The target was a response regulator receiver protein from Desulfovibrionaceae.

Target sequence: MSIVLATARPEALAGFTKALADATGQDVAVAPSGAVTLEWVAAKAPALVVVDEGLPDHKPLDLVREIMMVSAMTLTAVITAMAEEEFHEEAEGYGVLMPLPPDPTPADGVELARRMSGI

Starting nanobody, numbered sequentially along its chain: QWQLVESGGGLVQAGGSLRLSCTASGFTVSDNIMVWYRQTAGNEREWVAMITAGGTAYYADSVEGRFTISRDNAKNTVYLQMNSLKPEDTAVYYCAAKVRNRAPETMHVYWGQGTPVTVSS

Modelled complex:
């Protein structure tokens, strides 16, 4: 599996997740916590981790930093209510691929796939 | 073409020092995250040091206080200064980059070829 979605609300993200999976041709595995996410990143070095708000054990940017320390080349995207300009300033040093709105749509999944394609 | 080329590896006695260099072509090191990894025989690569676009450095616990990452923007080069070397630092050292392209907005990961370091007791 090459994409991890770190979220406590996977059903709310189903449309986004399906669009991302379809657009990348990759399976998306759901991790219910930051701790599970870090275990999987260490074991599998996924291409992308999408980090949602509301995890029981990590704030989103804290988890991004820990992912970077475990697998620096894994790409990340963050679902956040933070304004875009504020997010870019807070996340600048972490190499986050893009922020996503709190209720990301299937179109957001397609755009995320396009940005990670690295071709 | 986007490339990373490492150099500076070799044989050194325990307690000694070595400086690794990583020169980038096709992108600017100061605009991107640059990382040093190492790989010992039979193991997966592990990160050692990284420097963010903003210039903040991070280190793995095993090397903190002994290794320093830095960059020379005029030469488009990242360095890893390794002091107080131990036999367990023996590994192939790799330079890697997470590079943001802005037209179109995409992100790419590049690896160098690796430079071997051997620390003898």
């Amino acid at each position: 599996m090459s994409i991890v979605l770190a979220t406590a609300r996977p059903e709310a993200l189903a449309g986004f997740t399906k669009a991302l999976a379809d657009a990348t041709g990759q399976d998306v595995a759901v991790a219910p916590s930051g701790a599970v996410t870090l275990e999987w990143v260490a074991a599998k070095a996924p291409a992308l981790v999408v980090v949602d708000e509301g995890l029981p054990d990590h704030k989103p940017l804290d988890l991004v930093r820990e992912i970077m320390m475990v697998s620096a080349m894994t790409l990340t995207a963050v679902i956040t209510a933070m304004a875009e300009e504020e997010f870019h300033e807070e996340a600048e040093g972490y190499g986050v691929l893009m922020p996503l709105p709190p209720d990301p749509t299937p179109a957001d999944g397609v755009e995320l796939a396009r940005r990670m394609s690295g071709i | 073409q986007w490339q990373l080329v490492e150099s500076g590896g070799g044989l050194v006695q325990a307690g000694g020092s070595l400086r690794l260099s990583c020169t980038a072509s096709g992108f600017t090191v100061s605009d991107n995250i640059m990382v040093w990894y190492r790989q010992t025989a039979g193991n997966e690569r592990e990160w050692v040091a990284m420097i963010t676009a903003g210039g903040t450095a991070y280190y793995a616990d095993s090397v903190e206080g002994r290794f320093t990452i830095s960059r020379d923007n005029a030469k488009n080069t990242v360095y890893l200064q390794m002091n107080s070397l131990k036999p367990e630092d023996t590994a192939v050292y790799y330079c890697a980059a997470k590079v943001r392209n802005r037209a179109p907005e995409t992100m790419h990961v590049y690896w160098g070829q690796g430079t071997p370091v051997t620390v003898s007791s």

All structures and outcomes here were computed predictions, not experimental measurements.

## Step 1: Thr52→Ile + His108→Asp

In the starting binder, Thr52 of CDR2 rested against target Gly93, while His108 of CDR3 lay against target Gly118 and hydrogen-bonded to its backbone. The double mutation was predicted to be advantageous, and this variant became the current lead.

Ile52 reached target Met68 and Tyr94 as well as Gly93, and Asp108 hydrogen-bonded to target Ser117. The broader nonpolar contact of isoleucine may have helped, but the effects of the two mutations could not be separated.

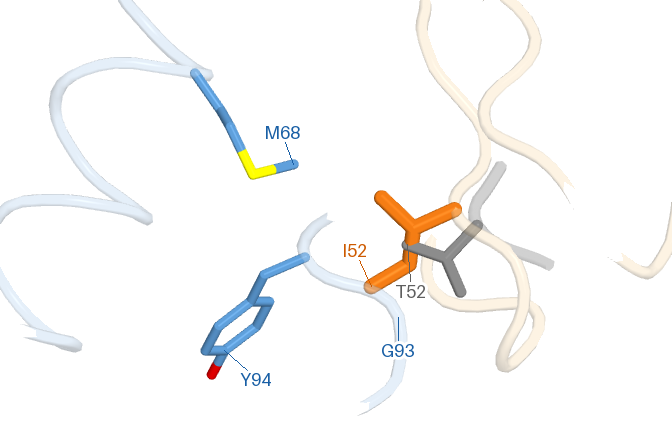
Thr52→Ile, with the old side chain in gray, the new one in orange, and target Met68, Gly93 and Tyr94 in blue. Here and below, any dashes link polar atoms that lie close in one sampled model; some don't hold up in repeat predictions, and the text doesn't count them.

## Step 2: Ala53→Ile

The neighboring CDR2 residue, Ala53, only grazed target Gly93. Predicted binding was stronger with isoleucine, which was carried forward.

Ile53 settled against target Gly93, and their backbones formed a hydrogen bond. Binder Tyr37 also recovered a contact with target Ala72 that had been lost in step 1. Glycine leaves the main chain accessible, and the larger side chain probably helped seat CDR2 against it.

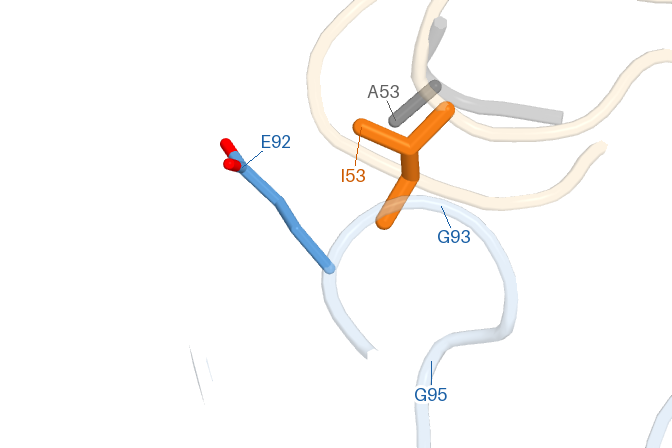
Ala53→Ile beside target Glu92, Gly93 and Gly95.

## Step 3: Glu105→Gly

Glu105 in CDR3 leaned on target Arg115 and made a backbone hydrogen bond to target Arg114. The calculation strongly disfavored glycine, so the current lead stood.

The variant could not be placed reliably on the target. Glycine removes the side chain and frees the backbone, and either effect might have unsettled the loop.

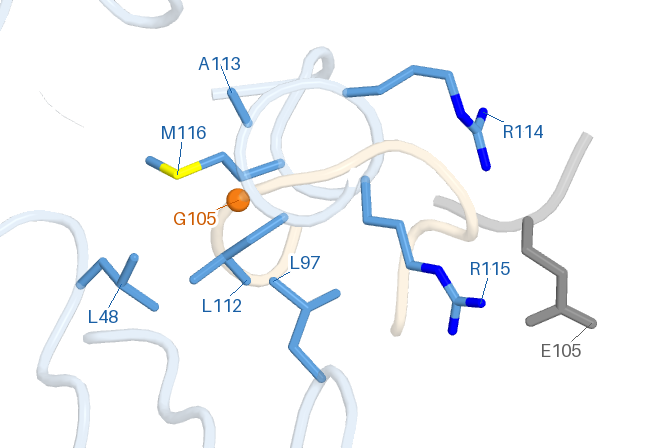
Glu105→Gly, overlaid on the earlier design's pose, near target Leu97, Arg114 and Arg115.

## Step 4: Val35→Gly

Val35 in CDR1 touched Ala72 and Met73 in a target loop. Its replacement by glycine was predicted to be very damaging, and valine stayed.

No dependable bound arrangement emerged. Removing the valine side chain probably left a cavity beside these nonpolar target residues, and it may also have loosened the nanobody's own fold.

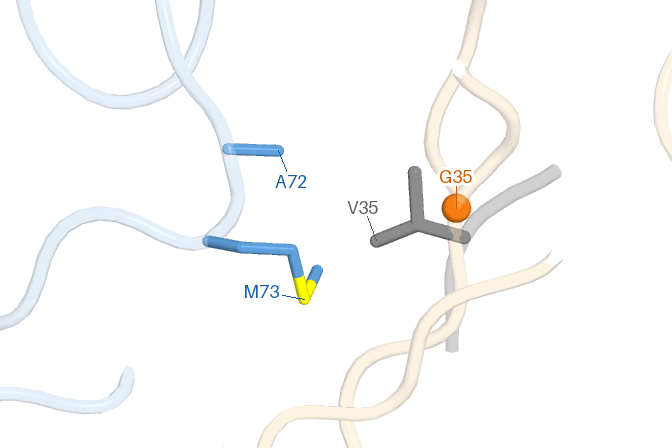
Val35→Gly with target Ala72 and Met73.

## Step 5: Glu105→Pro

Binder Glu105, with its contact to target Arg115 and backbone hydrogen bond to target Arg114, was next changed to proline. Predicted binding was weaker, and the mutation was dropped.

Pro105 still touched target Arg115, but the hydrogen bond was gone. Proline lacks an amide hydrogen and restricts the main chain. Together with the glycine result, this suggested that the loop was sensitive to backbone geometry here.

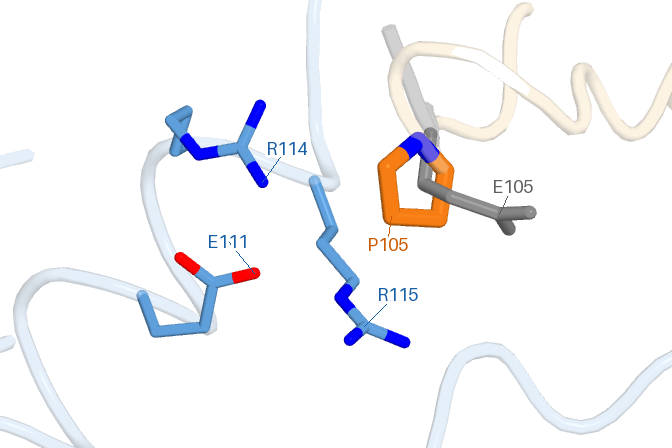
Glu105→Pro near target Glu111, Arg114 and Arg115.

## Step 6: Arg100→Thr

Arg100 in CDR3 hydrogen-bonded to the backbone of target Val96 and Leu97. Threonine was predicted to be severely harmful and was not adopted.

The modelled complex was too uncertain to show new contacts. Arginine carries hydrogen-bond donors at the end of a long side chain, and threonine was presumably too short to reach the same backbone carbonyls.

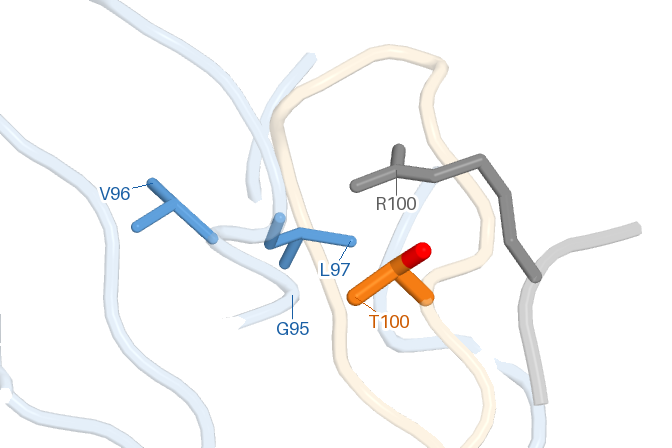
Arg100→Thr, overlaid on the earlier design's pose, with target Gly95, Val96 and Leu97.

## Step 7: Ile53→Ala + Tyr58→Pro

In CDR2, Ile53 met target Gly93 through packing and a backbone hydrogen bond, while Tyr58 lay against target Met69. The pair of mutations was heavily disfavored by the calculation, and neither was kept.

Ala53 made only glancing contact with target Gly93, Pro58 still touched target Met69, and binder Ile33 lost target Tyr94. Undoing step 2 probably accounted for some of the loss, and proline may have added strain to the binder's backbone.

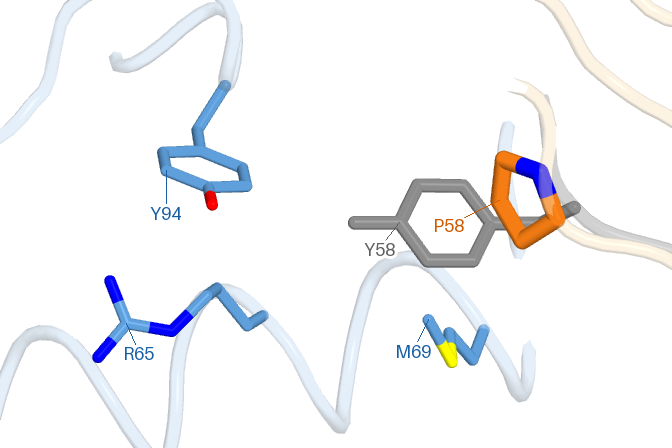
Tyr58→Pro with target Arg65, Met69 and Tyr94.

## Step 8: Pro104→Thr

Pro104 in CDR3 just brushed target Arg114. Threonine was predicted to be helpful and entered the current lead.

Thr104 made a backbone hydrogen bond to target Arg114, while binder Glu105 gave up its own and binder Met107 lost contact with target Gly95. Since the bond had only moved, the contacts did not explain the gain. Removing the proline ring may have let the loop sit more comfortably against the target helix.

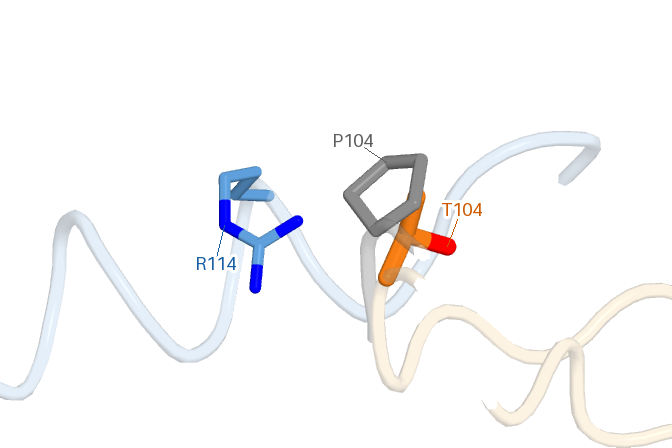
Pro104→Thr beside target Arg114.

## Step 9: Met107→Ile

Met107 in CDR3 nestled against target Leu75 and Leu97 and shared a main-chain hydrogen bond with target Arg115. The calculation disfavored isoleucine, so methionine remained.

Ile107 touched both leucines but lacked the hydrogen bond, and binder Lys98 lost contact with target Leu75. Isoleucine is also hydrophobic, but it branches close to the backbone and probably fitted less well than the flexible methionine.

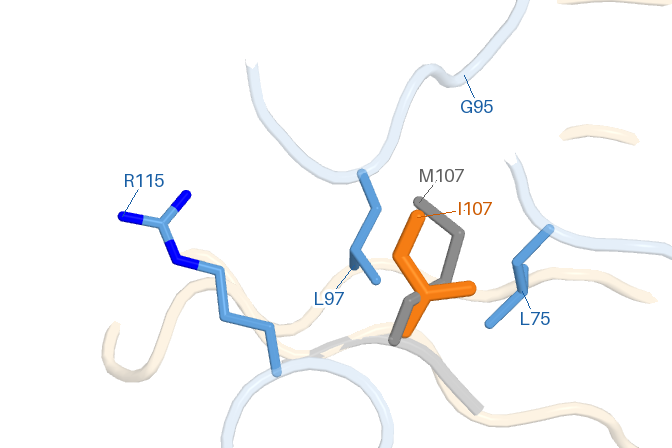
Met107→Ile among target Leu75, Gly95, Leu97 and Arg115.

## Step 10: Thr106→Ser

Thr106 in CDR3 contacted target Arg115 and Ser117. Serine was predicted to be tolerated, with essentially no change, and the current lead kept threonine.

Ser106 retained only the contact with target Arg115. The threonine methyl group and the contact with target Ser117 therefore seemed to contribute little.

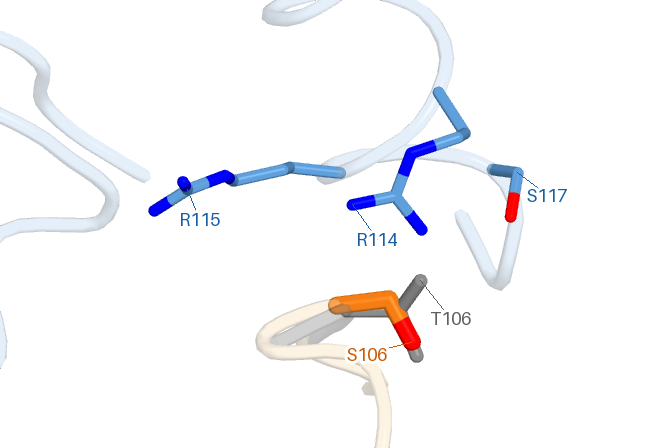
Thr106→Ser with target Arg114, Arg115 and Ser117.

## Step 11: Ile53→Tyr

Binder Ile53 sat against target Gly93, their backbones joined by a hydrogen bond. With tyrosine, predicted binding was weaker, and isoleucine was retained.

Tyr53 touched target Glu92 and Gly93, and binder Tyr58 gained target Met68, but the backbone bond disappeared. The bulky ring may have shifted CDR2 out of its close fit, at a cost the added contacts did not repay.

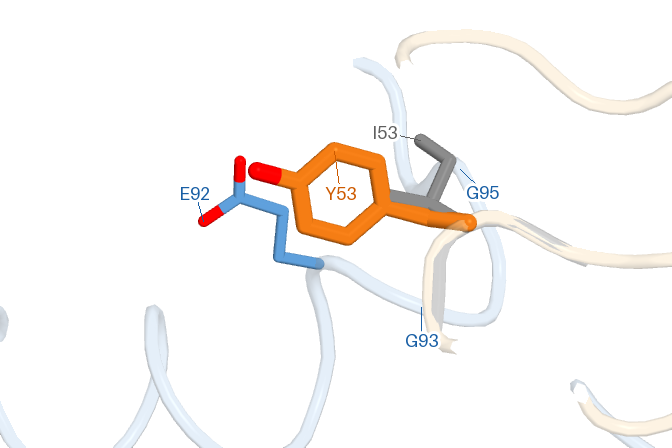
Ile53→Tyr beside target Glu92, Gly93 and Gly95.

## Step 12: Tyr58→Leu + Arg100→Trp

Binder Tyr58 touched target Met69. Binder Arg100 bonded to the backbone of target Val96 and Leu97, despite lying near the like charge of target Arg115. Together the mutations were predicted to be highly damaging, and both were discarded.

The variant had no trustworthy placement on the target. Tryptophan cannot reproduce arginine's array of donors, a plausible cause given step 6, although a cost from Leu58 could not be excluded.

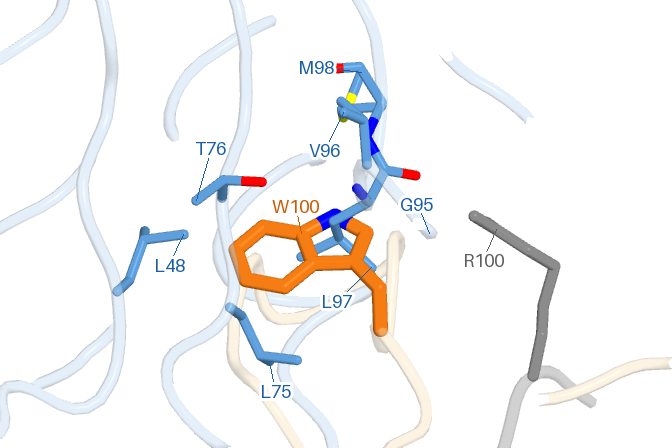
Arg100→Trp, overlaid on the earlier design's pose, near target Leu75, Gly95, Val96 and Leu97.

## Step 13: Thr104→Asp + Asp108→His

Binder Thr104 made a backbone hydrogen bond to target Arg114, and binder Asp108 by now bonded to the backbone of target Gly118. The calculation favored the pair, and both mutations joined the current lead.

Asp104 kept the bond to target Arg114. The restored His108 both bonded to and rested on target Gly118, and binder Val109 gained target Ile119. Aspartate may have suited the positive charge of target Arg114 and Arg115, while histidine offered more packing surface, but neither could be credited alone.

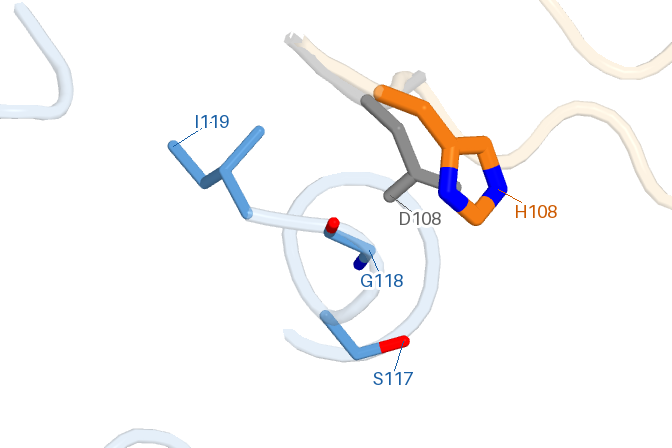
Asp108→His with target Ser117, Gly118 and Ile119.

## Step 14: Ala97→Tyr + His108→Gly

In CDR3, Ala97 scarcely reached target Met73, whereas His108 lay on target Gly118 and bonded to its backbone. Predicted binding was far weaker after the double mutation, leaving the current lead unchanged.

The prediction gave no reliable picture of the complex. Tyrosine may have crowded a space suited to alanine, glycine may have sacrificed the histidine contacts, or both.

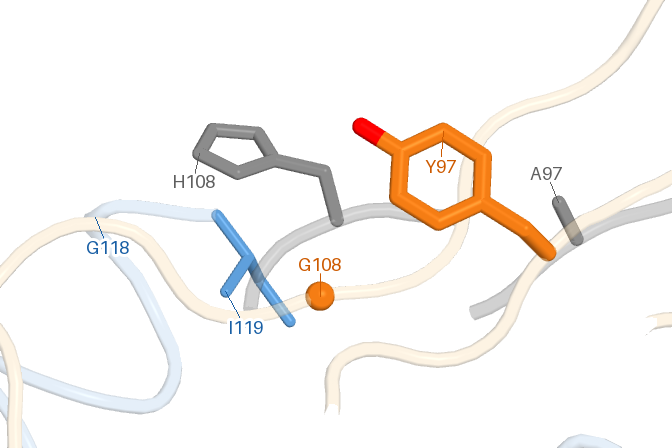
Ala97→Tyr + His108→Gly, with target Gly118 and Ile119.

## Step 15: Met107→Ser

Binder Met107 still spanned target Leu75 and Leu97 and bonded to the main chain of target Arg115. Serine was predicted to be harmful and was set aside.

Ser107 kept the main-chain bond and target Leu75 but no longer reached target Leu97. Binder Arg100 also lost its bond to that leucine and moved away from target Arg115. A small polar side chain apparently covered this hydrophobic patch poorly.

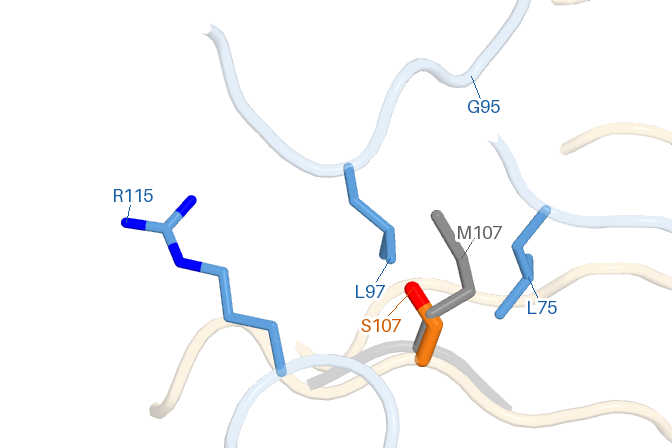
Met107→Ser among target Leu75, Gly95, Leu97 and Arg115.

## Step 16: Ala97→Tyr + Val109→Ile

Binder Ala97 had only marginal contact with target Met73, while binder Val109 touched both target Met73 and Ile119. Enlarging the two was strongly disfavored by the calculation, and neither mutation was kept.

Tyr97 found no stable target partner, and Ile109 retained only target Met73. Binder Tyr37 lost target Ala72, and binder His108 lost its bond to target Gly118. The extra bulk probably distorted the fit. Tyr97 was common to this step and step 14, but it was never tested alone.

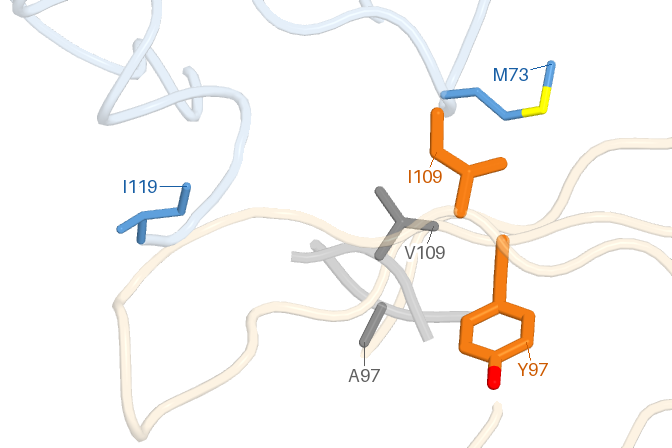
Ala97→Tyr + Val109→Ile, with target Met73 and Ile119.

## Step 17: Arg100→Leu

Binder Arg100 bonded to the backbone of target Val96 and Leu97, close to the positive charge of target Arg115. Leucine was predicted to be damaging, so arginine stayed.

Leu100 made no lasting target contact, and binder Ile53 and His108 lost their hydrogen bonds to the target. Binder Tyr37 gained a bond to the backbone of target Met73, and binder Glu105 formed a salt bridge with target Arg115 while nearing the like-charged target Glu111. Arginine's hydrogen bonds appeared to be worth more than relief from charge repulsion.

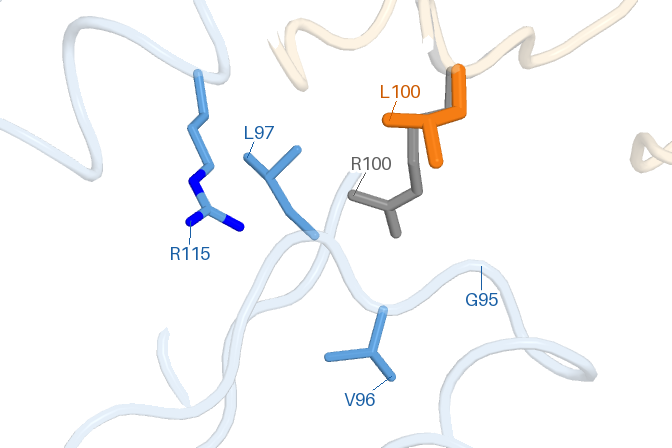
Arg100→Leu near target Gly95, Val96, Leu97 and Arg115.

## Step 18: Met107→Ile

Binder Met107, in contact with target Leu75, Leu97 and Arg115, was again changed to isoleucine, now alongside binder Asp104 and His108. Predicted binding was weaker, and methionine was retained.

This time Ile107 kept both leucine contacts and the main-chain bond to target Arg115. However, binder Tyr37 lost target Ala72, and binder Ala96 and Trp111 lost target Met73. Side-chain shape was thus a likelier common explanation than the hydrogen bond lost in step 9.

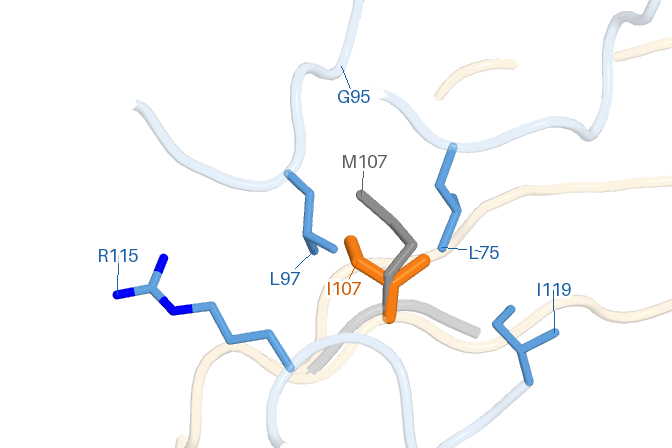
Met107→Ile with target Leu75, Gly95, Leu97, Arg115 and Ile119.

## What the predictions favored

The best design overall came from step 13 and carried Thr52→Ile + Ala53→Ile + Pro104→Asp relative to the start. Its predicted binding was far stronger than the starting design's, and its interface was modelled with confidence.

Final sequence: QWQLVESGGGLVQAGGSLRLSCTASGFTVSDNIMVWYRQTAGNEREWVAMIIIGGTAYYADSVEGRFTISRDNAKNTVYLQMNSLKPEDTAVYYCAAKVRNRADETMHVYWGQGTPVTVSS

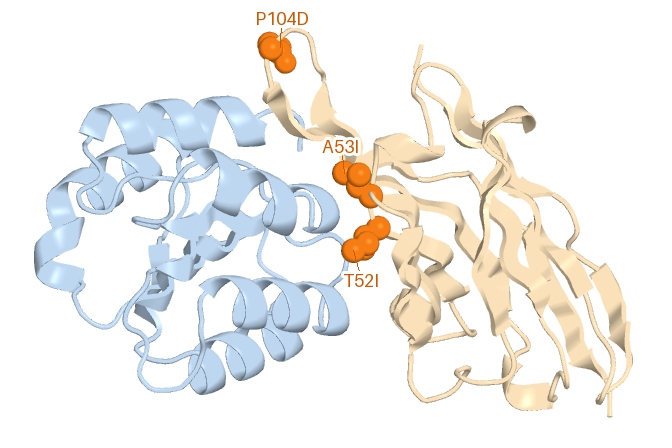
The whole final complex, with the target in pale blue, the binder in pale orange and the side chains that differ from the start as orange spheres.

The predictions favored a close-fitting, largely nonpolar surface around target Met68, Met69, Ala72 and Met73, supplied by binder Val35, Tyr37, Trp47, Met50, Tyr58, Ala96, Val109 and Trp111. Beside target Gly93, binder position 53 did better with isoleucine than with alanine or tyrosine. Binder Ile52, introduced only as part of a pair, extended this packing to target Tyr94.

In CDR3, the calculation preferred Arg100, a long donor reaching the backbone of target Val96 and Leu97, and Met107, a flexible hydrophobic residue covering target Leu75 and Leu97. Along target residues 114 to 118, it favored a binder with threonine at 104, or better still Asp104 paired with His108, and with glutamate kept at 105. Binder position 106 accepted either threonine or serine.

The predictions argued against glycine at binder position 35, glycine or proline at 105, threonine or leucine at 100, and isoleucine or serine at 107. Tyrosine at 97 and replacements of Tyr58 also looked best avoided, although that evidence came only from paired mutations.